Scientist: What kind of surface does this helical minibinder cover on its target, a galectin from Nasonia vitripennis? These are the sequences.

Target: MMLTLKTCRIKIGLELVGYVCSVEAPVQQKSFDLFKFGLSNGTKKVMCLIWGKELIDRHQPQVLLNRRLHVNKGLCKSSKFPKLLESQGFLPYEIIIQPNTTFNFFGVHTMLAGPPVVPPRQVNFDTIRDVEGKISIDGHIKAEFSPTASRYQNATYACGSITDGVHKIIVNISNYTVPVEVTRGMAVTVIGNIVNDPSIPLTISCADSTLITLREEEPLPELDLLRANRTLKRRTPPE

Starting binder: GMKKMFKKIEKQYKKLKKQYKKSNKNDEIKEHFKYIEEMFKYLKEEFKNGDEDDEELEEFMDFLLDQIEIFMEELKQ

In silico complex, binder last:
């Protein structure tokens, strides 16, 4: 049984089964030699860490997105940054790969026959203020996605924005392992969840970069992008 | 600070090394010690050349300290 964060730092010999749901970009092969990837069972996901060049080289070539994976003899410990992990949809634990940890790959996870998916509600900049939960919205890129390079946030986190030519909406990507090839003004569709925080401007949270797709439409001119600096706020529900 | 944490890691590593030398070493224990030994050598190089504001170095130091302490507990079994 998993212990609470505050009462158990470490559990040895953990066994996990899931699929690789995120992989840290190769550009992060730095002098500290850290490799991160996410492991998901479809409803919960956990961050896995491999420290050290030899151990990374042993496993990294096989750790590919959507591969199904059995991890044996992992080390589970409470994260020093549990709120950051939880904001990205991860459990507040880290799975530390050990020298005696074994990986057993046994297929590829497909989304074609997965569990029932709640379809996103189609909205626009006029209607999005009145909805919550998962939405789909068309817009134009105003601020391109910039990865956050802080170790307090996973290197895969990115922030950008979209506009309709008047207003802007902040878009966060929790797992930005594959760059979104977009530039200012490009037409896109964004699928994500409305962030339930009335103290900030209206924000959409995307699980990963695949939820932002290009539309074949003329880019918005730069003048319209420059004028599109008004934020939106969610409407206060009637009492 | 960073220097204080390095000294703590160095102290714990020396304790681990003594325990390791006294242990009944199988191949798994040897591989685990080599892993920690290589990381400690790497830390010594990076600490000499590192910036005090290096958050990545601090995260690595936290990880390595945990690894040393866990392995010391495993050697007691």
């Amino acid at each position: 049984m998993m212990l609470t964060l505050k009462t158990c730092r470490i559990k040895i010999g953990l066994e996990l089964v899931g699929y690789v749901c995120s992989v840290e970009a190769p550009v992060q092969q730095k002098s500290f030699d850290l490799f991160k990837f996410g492991l998901s069972n479809g409803t919960k996901k956990v961050m896995c860490l491999i420290w050290g060049k030899e151990l990374i080289d042993r496993h990294q070539p096989q750790v590919l997105l959507n591969r199904r994976l059995h991890v044996n003899k992992g080390l589970c410990k409470s994260s020093k940054f549990p709120k950051l992990l939880e904001s990205q949809g991860f459990l507040p634990y880290e799975i530390i790969i050990q020298p005696n940890t074994t990986f057993n790959f046994f297929g590829v996870h497909t989304m074609l026959a997965g569990p029932p998916v709640v379809p996103p509600r189609q909205v626009n900049f006029d209607t999005i203020r009145d909805v919550e939960g998962k939405i789909s919205i068309d817009g134009h890129i105003k601020a391109e996605f910039s990865p956050t390079a802080s170790r307090y946030q996973n290197a895969t986190y990115a922030c950008g924005s979209i506009t309709d030519g008047v207003h802007k909406i902040i878009v966060n990507i929790s797992n930005y392992t594959v760059p979104v090839e977009v530039t200012r003004g490009m037409a896109v569709t964004v699928i994500g969840n409305i962030v339930n925080d009335p103290s900030i401007p209206l924000t959409i949270s995307c699980a990963d970069s695949t939820l932002i797709t290009l539309r074949e439409e003329e880019p918005l001119p730069e003048l319209d992008l420059l004028r599109a600096n008004r934020t939106l706020k969610r409407r206060t529900p009637p009492e | 600070g960073m220097k204080k944490m390095f000294k703590k890691i160095e102290k714990q590593y020396k304790k681990l090394k003594k325990q390791y030398k006294k242990s009944n070493k199988n191949d798994e224990i040897k591989e685990h010690f080599k892993y920690i030994e290589e990381m400690f050598k790497y830390l010594k190089e990076e600490f000499k050349n590192g910036d005090e504001d290096d958050e990545e170095l601090e995260e690595f130091m936290d990880f390595l300290l945990d690894q040393i302490e866990i392995f010391m507990e495993e050697l007691k079994q």

Colleague: Mostly strands and loops, with exposed aromatic and aliphatic side chains and several lysines and arginines. The binder lays its second and third helices across them. All the structures and binding effects we discuss are computed, not measured.

Scientist: Up, down or flat: binding after Glu55Met+Asp62Val?

Colleague: Down, by prediction. On the binder's third helix, Asp62 forms a salt bridge with target Lys80, and Glu55 rests against target Tyr152. Their replacements only graze those partners. Valine cannot pair with a charge, which may explain the loss, though either swap could contribute.

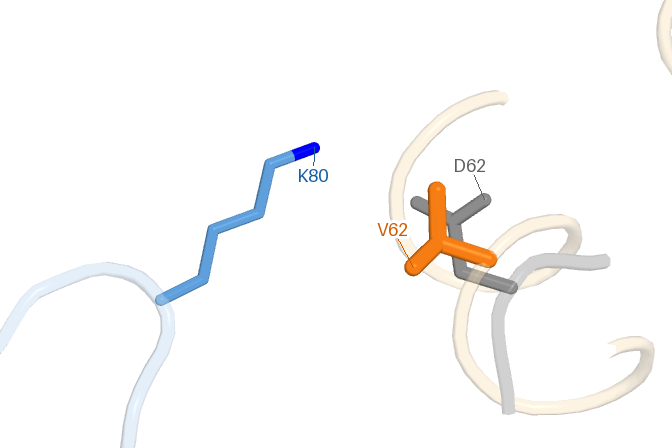
Asp62Val beside target Lys80, with the old side chain in gray, the new one in orange and target residues in blue. These views use one predicted model apiece and draw its polar contacts as dashes; a bond that most other predictions lack is treated as absent in the text.

Scientist: Does Glu56Asp+Glu58Trp+Phe63Leu+Asp66Arg strengthen binding?

Colleague: No, predicted binding gets much weaker, and no reliable complex emerges. In the baseline, our best design so far, binder Phe63 lies against target Trp51 and Ile96, and binder Asp66 pairs with target Lys77. Leucine offers less surface, and arginine would put positive charge near that lysine. Those are likelier causes than the swaps at 56 and 58, which start with little or no contact.

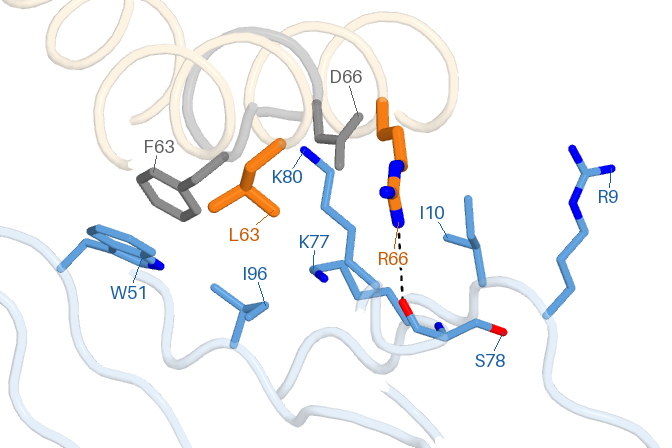
Phe63Leu and Asp66Arg, with target residues including Trp51, Lys77 and Ile96.

Scientist: Can Glu31Gln+Phe60Val be regarded as beneficial for engaging the target?

Colleague: No, it is predicted to be detrimental. On the second helix, Gln31 still touches target Pro99 but lacks the glutamate's salt bridge to target Arg58. On the third, Val60 still meets target Phe32 and Trp51, with a much smaller side chain. Either could hurt, and a new salt bridge from binder Glu28 to target Lys73 apparently doesn't compensate.

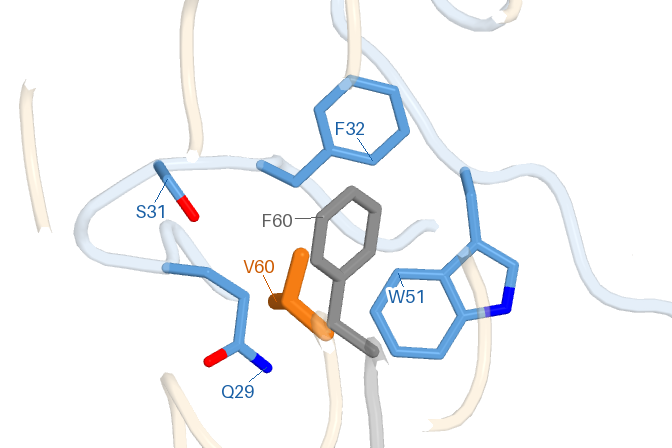
Phe60Val, with target residues including Phe32 and Trp51.

Scientist: Would the Glu28Gly+Asp54Ser variant bind more weakly than the baseline, or more strongly?

Colleague: Probably neither; the predictions are roughly equal. Glycine gives up the hydrogen bond and packing between binder Glu28 and target Asn100, so that contact seems dispensable. Binder position 54, in a loop, has no lasting contact either way. The baseline stays.

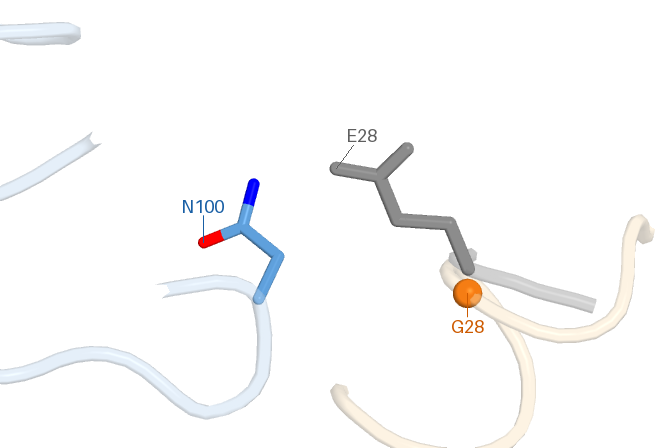
Glu28Gly beside target Asn100.

Scientist: What does Glu37Val+Glu56Tyr do to binding?

Colleague: It strengthens predicted binding, and this becomes the baseline. Binder Glu56 only brushes target Arg151, whereas tyrosine settles against target Val27, Lys30, Phe32, Leu34 and Trp51 and hydrogen-bonds to the Phe32 backbone. Binder Met39 also gains contact with target Gly52, and binder Glu46 with target Lys30 and Ser31. Position 37 stays off the interface, so I suspect the ring covering that largely hydrophobic patch, although the swaps aren't separated.

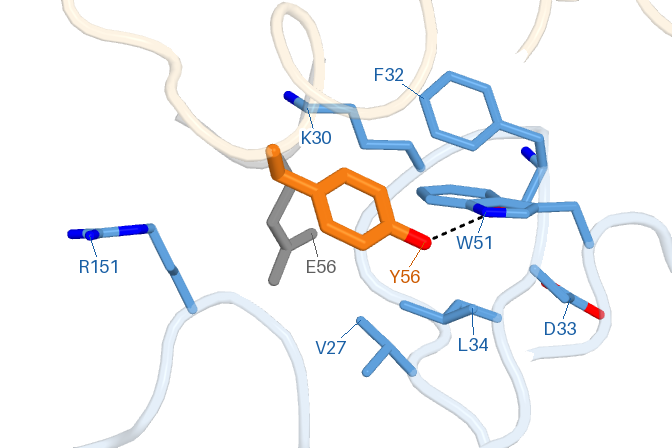
Glu56Tyr, with target residues including Val27, Phe32, Leu34 and Trp51.

Scientist: Up, down or flat after Glu28Lys+Glu46Gln+Phe60Ile+Asp66Asn?

Colleague: Sharply down in the prediction, with no dependable pose. In the baseline, binder Glu46 hydrogen-bonds to target Ser31, Phe60 lies on the target's aromatic pair, Phe32 and Trp51, and Asp66 pairs with target Lys77. Removing an aromatic ring and three acids, one in favor of lysine, plausibly suits this basic surface poorly.

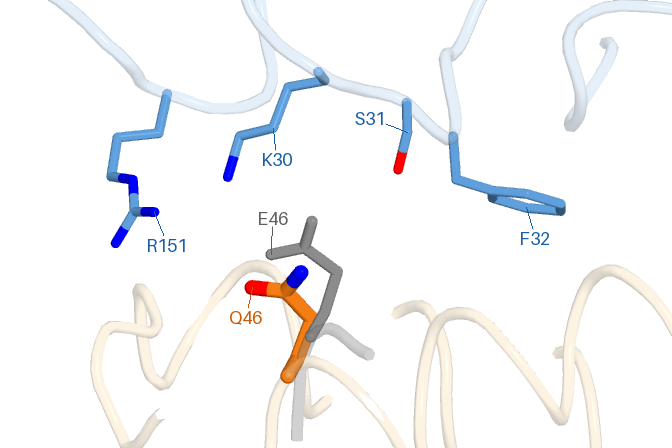
Glu46Gln, with target residues including Lys30, Ser31 and Phe32.

Scientist: Does Tyr35His+Phe60Asn strengthen binding?

Colleague: No, modelled binding gets far weaker, and the binder's placement is uncertain. Tyr35, on its second helix, hydrogen-bonds to the backbone of target Trp51 and nestles against target Leu55 and Pro99. Histidine is shorter and may not reach, while asparagine at 60 would put a polar group against the aromatic pair.

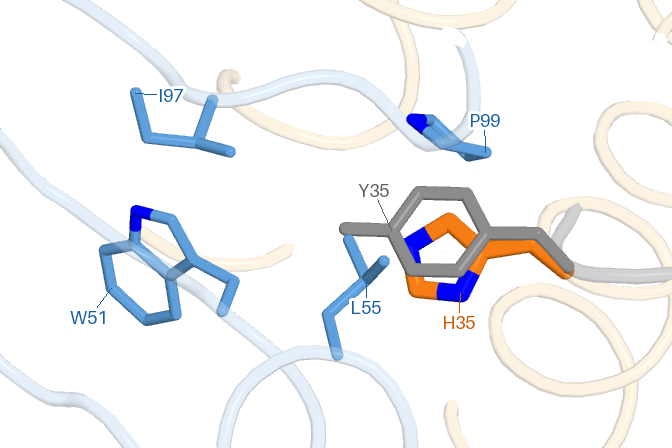
Tyr35His, with target Trp51, Leu55, Ile97 and Pro99.

Scientist: Can Tyr42Trp+Glu46Gln be considered beneficial?

Colleague: No, the prediction has it as detrimental. Both sit on the binder's second helix. Trp42 touches target Ser31 and Phe32, just as tyrosine does. Gln46, however, loses the glutamate's hydrogen bonds to Ser31 and its packing along that loop, and binder Tyr56 trades target Lys30 for Gln29. A carboxylate may hold this loop better than an amide, or the bulkier tryptophan may interfere.

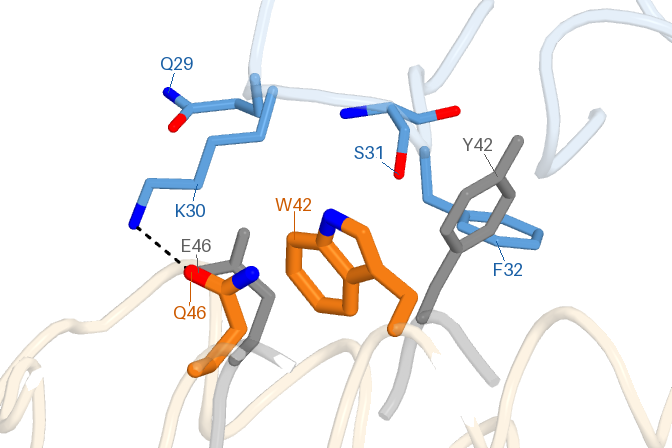
Tyr42Trp and Glu46Gln, with target Gln29, Lys30, Ser31 and Phe32.

Scientist: Would Tyr35Thr+Glu46Arg+Glu59Asp+Phe63Tyr bind more weakly, or more strongly?

Colleague: Much more weakly, most likely, with no trustworthy pose predicted. Threonine is probably too short for binder Tyr35's hydrogen bond, and arginine reverses a charge beside target Lys30. Binder Glu59 and Phe63 both lean on target Trp51 in the baseline, so shortening one and adding a hydroxyl to the other could also matter.

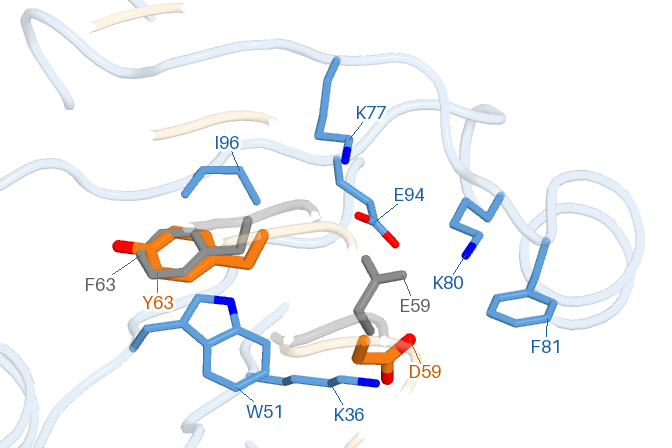
Glu59Asp and Phe63Tyr, with target residues including Trp51, Glu94 and Ile96.

Scientist: What does Glu28Ser+Tyr35Asp do to binding?

Colleague: It greatly weakens predicted binding. Neither new residue holds on to the target, and the binder shifts, losing its Glu31 bridge to target Arg58 and its His32 contact with target Pro99. Since glycine was tolerated at 28, the likelier cause is a short, charged aspartate where tyrosine covers a nonpolar site.

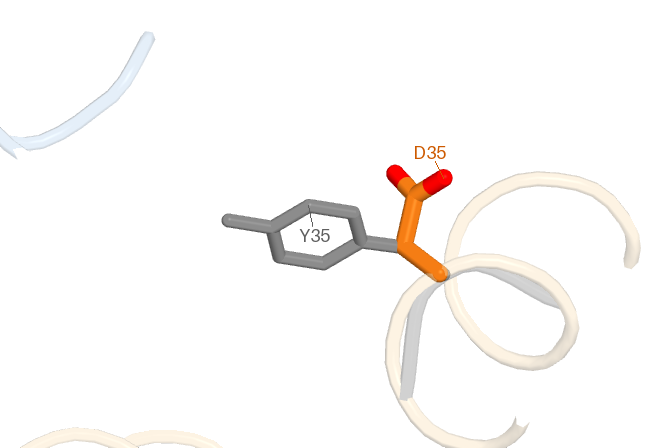
Tyr35Asp, with the old binder laid onto the new pose and no target residue near enough to draw.

Scientist: Up, down or flat after Tyr42Asn+Leu57Phe+Glu59Met+Ile70Leu?

Colleague: Up, as computed, and all four carry forward. Binder Asn42 adds hydrogen bonding to target Ser31, where tyrosine only packs in the previous baseline. Phe57 offers target Phe32 a ring in place of leucine. Met59 lies against target Trp51 and Phe81, removing an acid from near target Glu94. Leu70 keeps the contacts with target Ile12 and Leu75. No single swap can claim the gain.

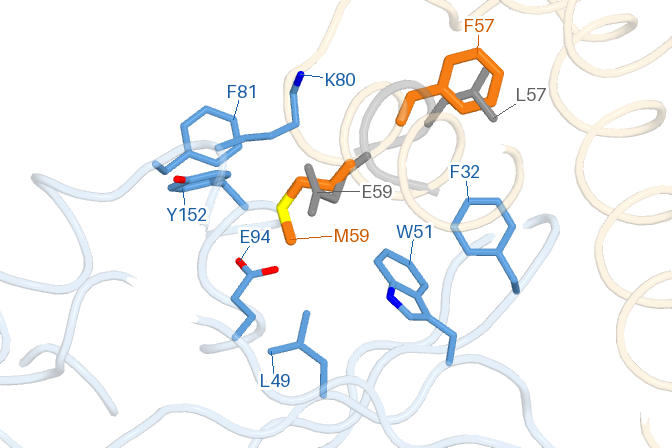
Glu59Met and Leu57Phe, with target residues including Phe32, Trp51, Phe81 and Glu94.

Scientist: Does Tyr35Phe+Glu45Asn+Tyr56Asp+Phe60Ile strengthen binding?

Colleague: No, it is predicted to get much weaker. Binder Phe35 keeps target Leu55 and Pro99 but has no hydroxyl for the Trp51 backbone. Asp56 abandons the hydrophobic patch and just skims target Gln29. Ile60 still touches the aromatic pair, and Asn45 loses only a faint contact with target Ser31. The changes at 35 and 56 look costliest.

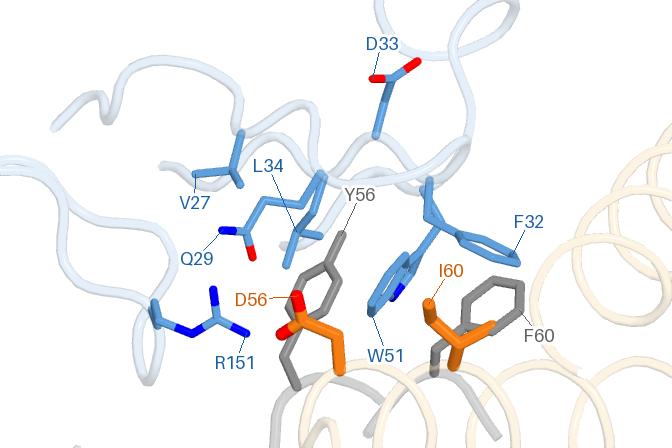
Tyr56Asp and Phe60Ile, with target residues including Gln29, Phe32, Leu34 and Trp51.

Scientist: Can Tyr35Phe+Glu46Arg+Asn49Ile+Phe63Tyr be regarded as beneficial?

Colleague: No, it is strongly detrimental in the model. Binder Phe35 again lacks the bond to target Trp51, and Arg46 rests on target Phe32 instead of bonding to Ser31. Tyr63 keeps the phenylalanine's partners, and position 49 makes no contact. Binder Tyr56 also leaves target Phe32 for Tyr152 and Gln153. The lost hydrogen bonds at 35 and 46 are plausible causes.

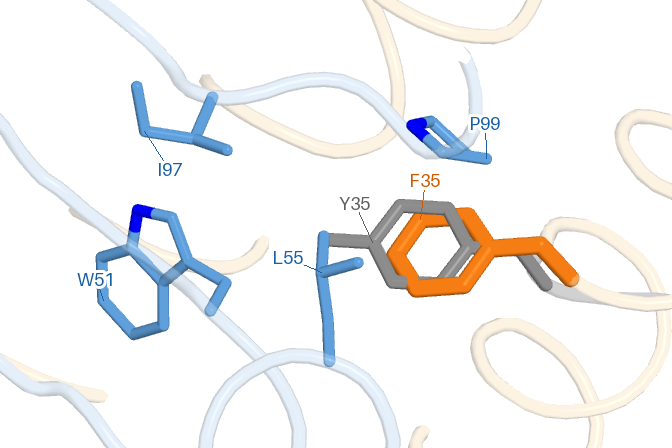
Tyr35Phe, with target Trp51, Leu55, Ile97 and Pro99.

Scientist: Would Tyr35Val+Phe57Leu bind more weakly, or more strongly?

Colleague: Far more weakly, the prediction suggests. Binder Val35 makes none of tyrosine's contacts, and nearby Glu28 and Glu31 let go of target Asn100 and Arg58. Leu57 hardly reaches target Phe32. Earlier baselines manage with leucine there, so I suspect mainly the loss of tyrosine, which seems to steady this part of the helix.

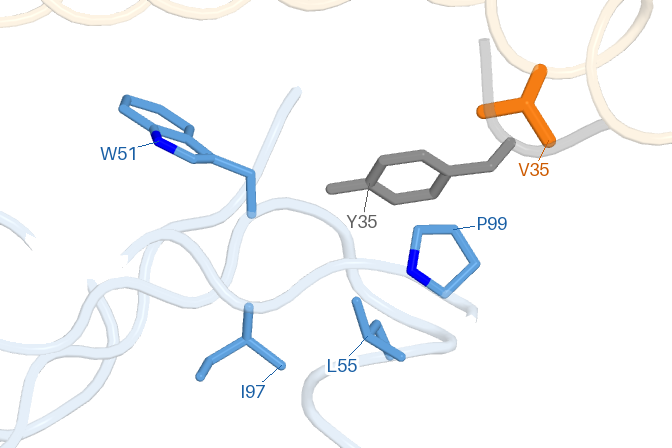
Tyr35Val, with target Trp51, Leu55, Ile97 and Pro99.

Scientist: What does Tyr56Leu+Met59Glu do to binding?

Colleague: It strengthens predicted binding, and both swaps are kept. Binder Leu56 sits on target Val27 and Phe32, giving up Leu34 and Trp51. The restored Glu59 keeps target Trp51 but not Phe81, and binder Asp62 loses a salt bridge to target Lys77. The contacts don't readily explain the gain, though it suggests that neither a ring at 56 nor methionine at 59 is required.

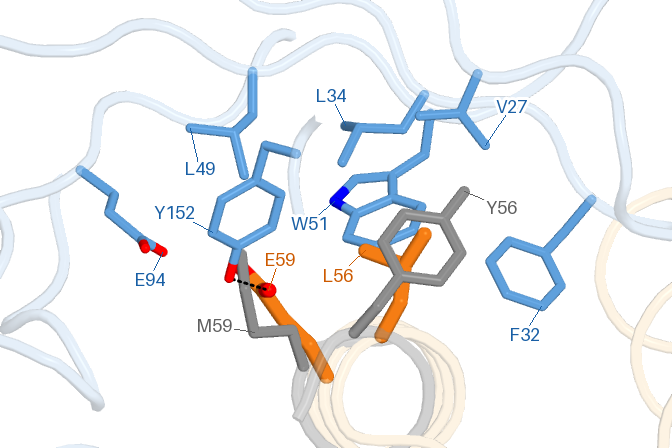
Tyr56Leu and Met59Glu, with target residues including Val27, Phe32, Leu34 and Trp51.

Scientist: Which design is best overall?

Colleague: That last one, which has a confidently modelled interface and far better predicted binding than the start. Its net changes are Glu37Val+Tyr42Asn+Glu56Leu+Leu57Phe+Ile70Leu.

Final binder: GMKKMFKKIEKQYKKLKKQYKKSNKNDEIKEHFKYIVEMFKNLKEEFKNGDEDDELFEEFMDFLLDQIELFMEELKQ

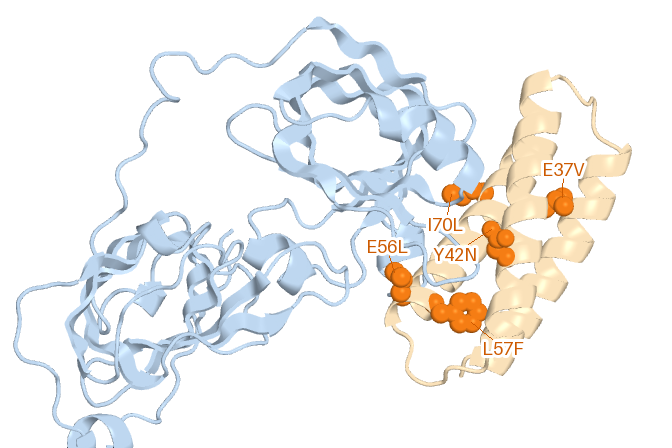
The final complex, with the target in pale blue, the binder in pale orange and side chains that differ from the start as orange spheres.

Scientist: So what does this target want from a binder?

Colleague: The predictions favor hydrophobic cover for target Phe32 and Trp51, supplied by phenylalanines at binder positions 57, 60 and 63 and by leucine, or tyrosine, at 56. Binder Leu70 extends that cover to target Ile10 and Leu75. They also favor tyrosine at 35, with its ring against target Leu55 and Pro99 and its hydroxyl available to the Trp51 backbone. Every variant replacing it fares much worse, though always alongside other swaps.

Around that core, they favor hydrogen-bonding partners for target Ser31, namely binder Asn42 and Glu46, and acids at binder positions 31, 62 and 66 facing target Arg58, Lys80 and Lys77. Position 28 seems more forgiving, and both glutamate and methionine appear in improved designs at 59. The changes to avoid, on these predictions, are neutralizing or reversing the paired acids or Glu46, shrinking the central aromatics, and putting a short, charged side chain against the hydrophobic patches.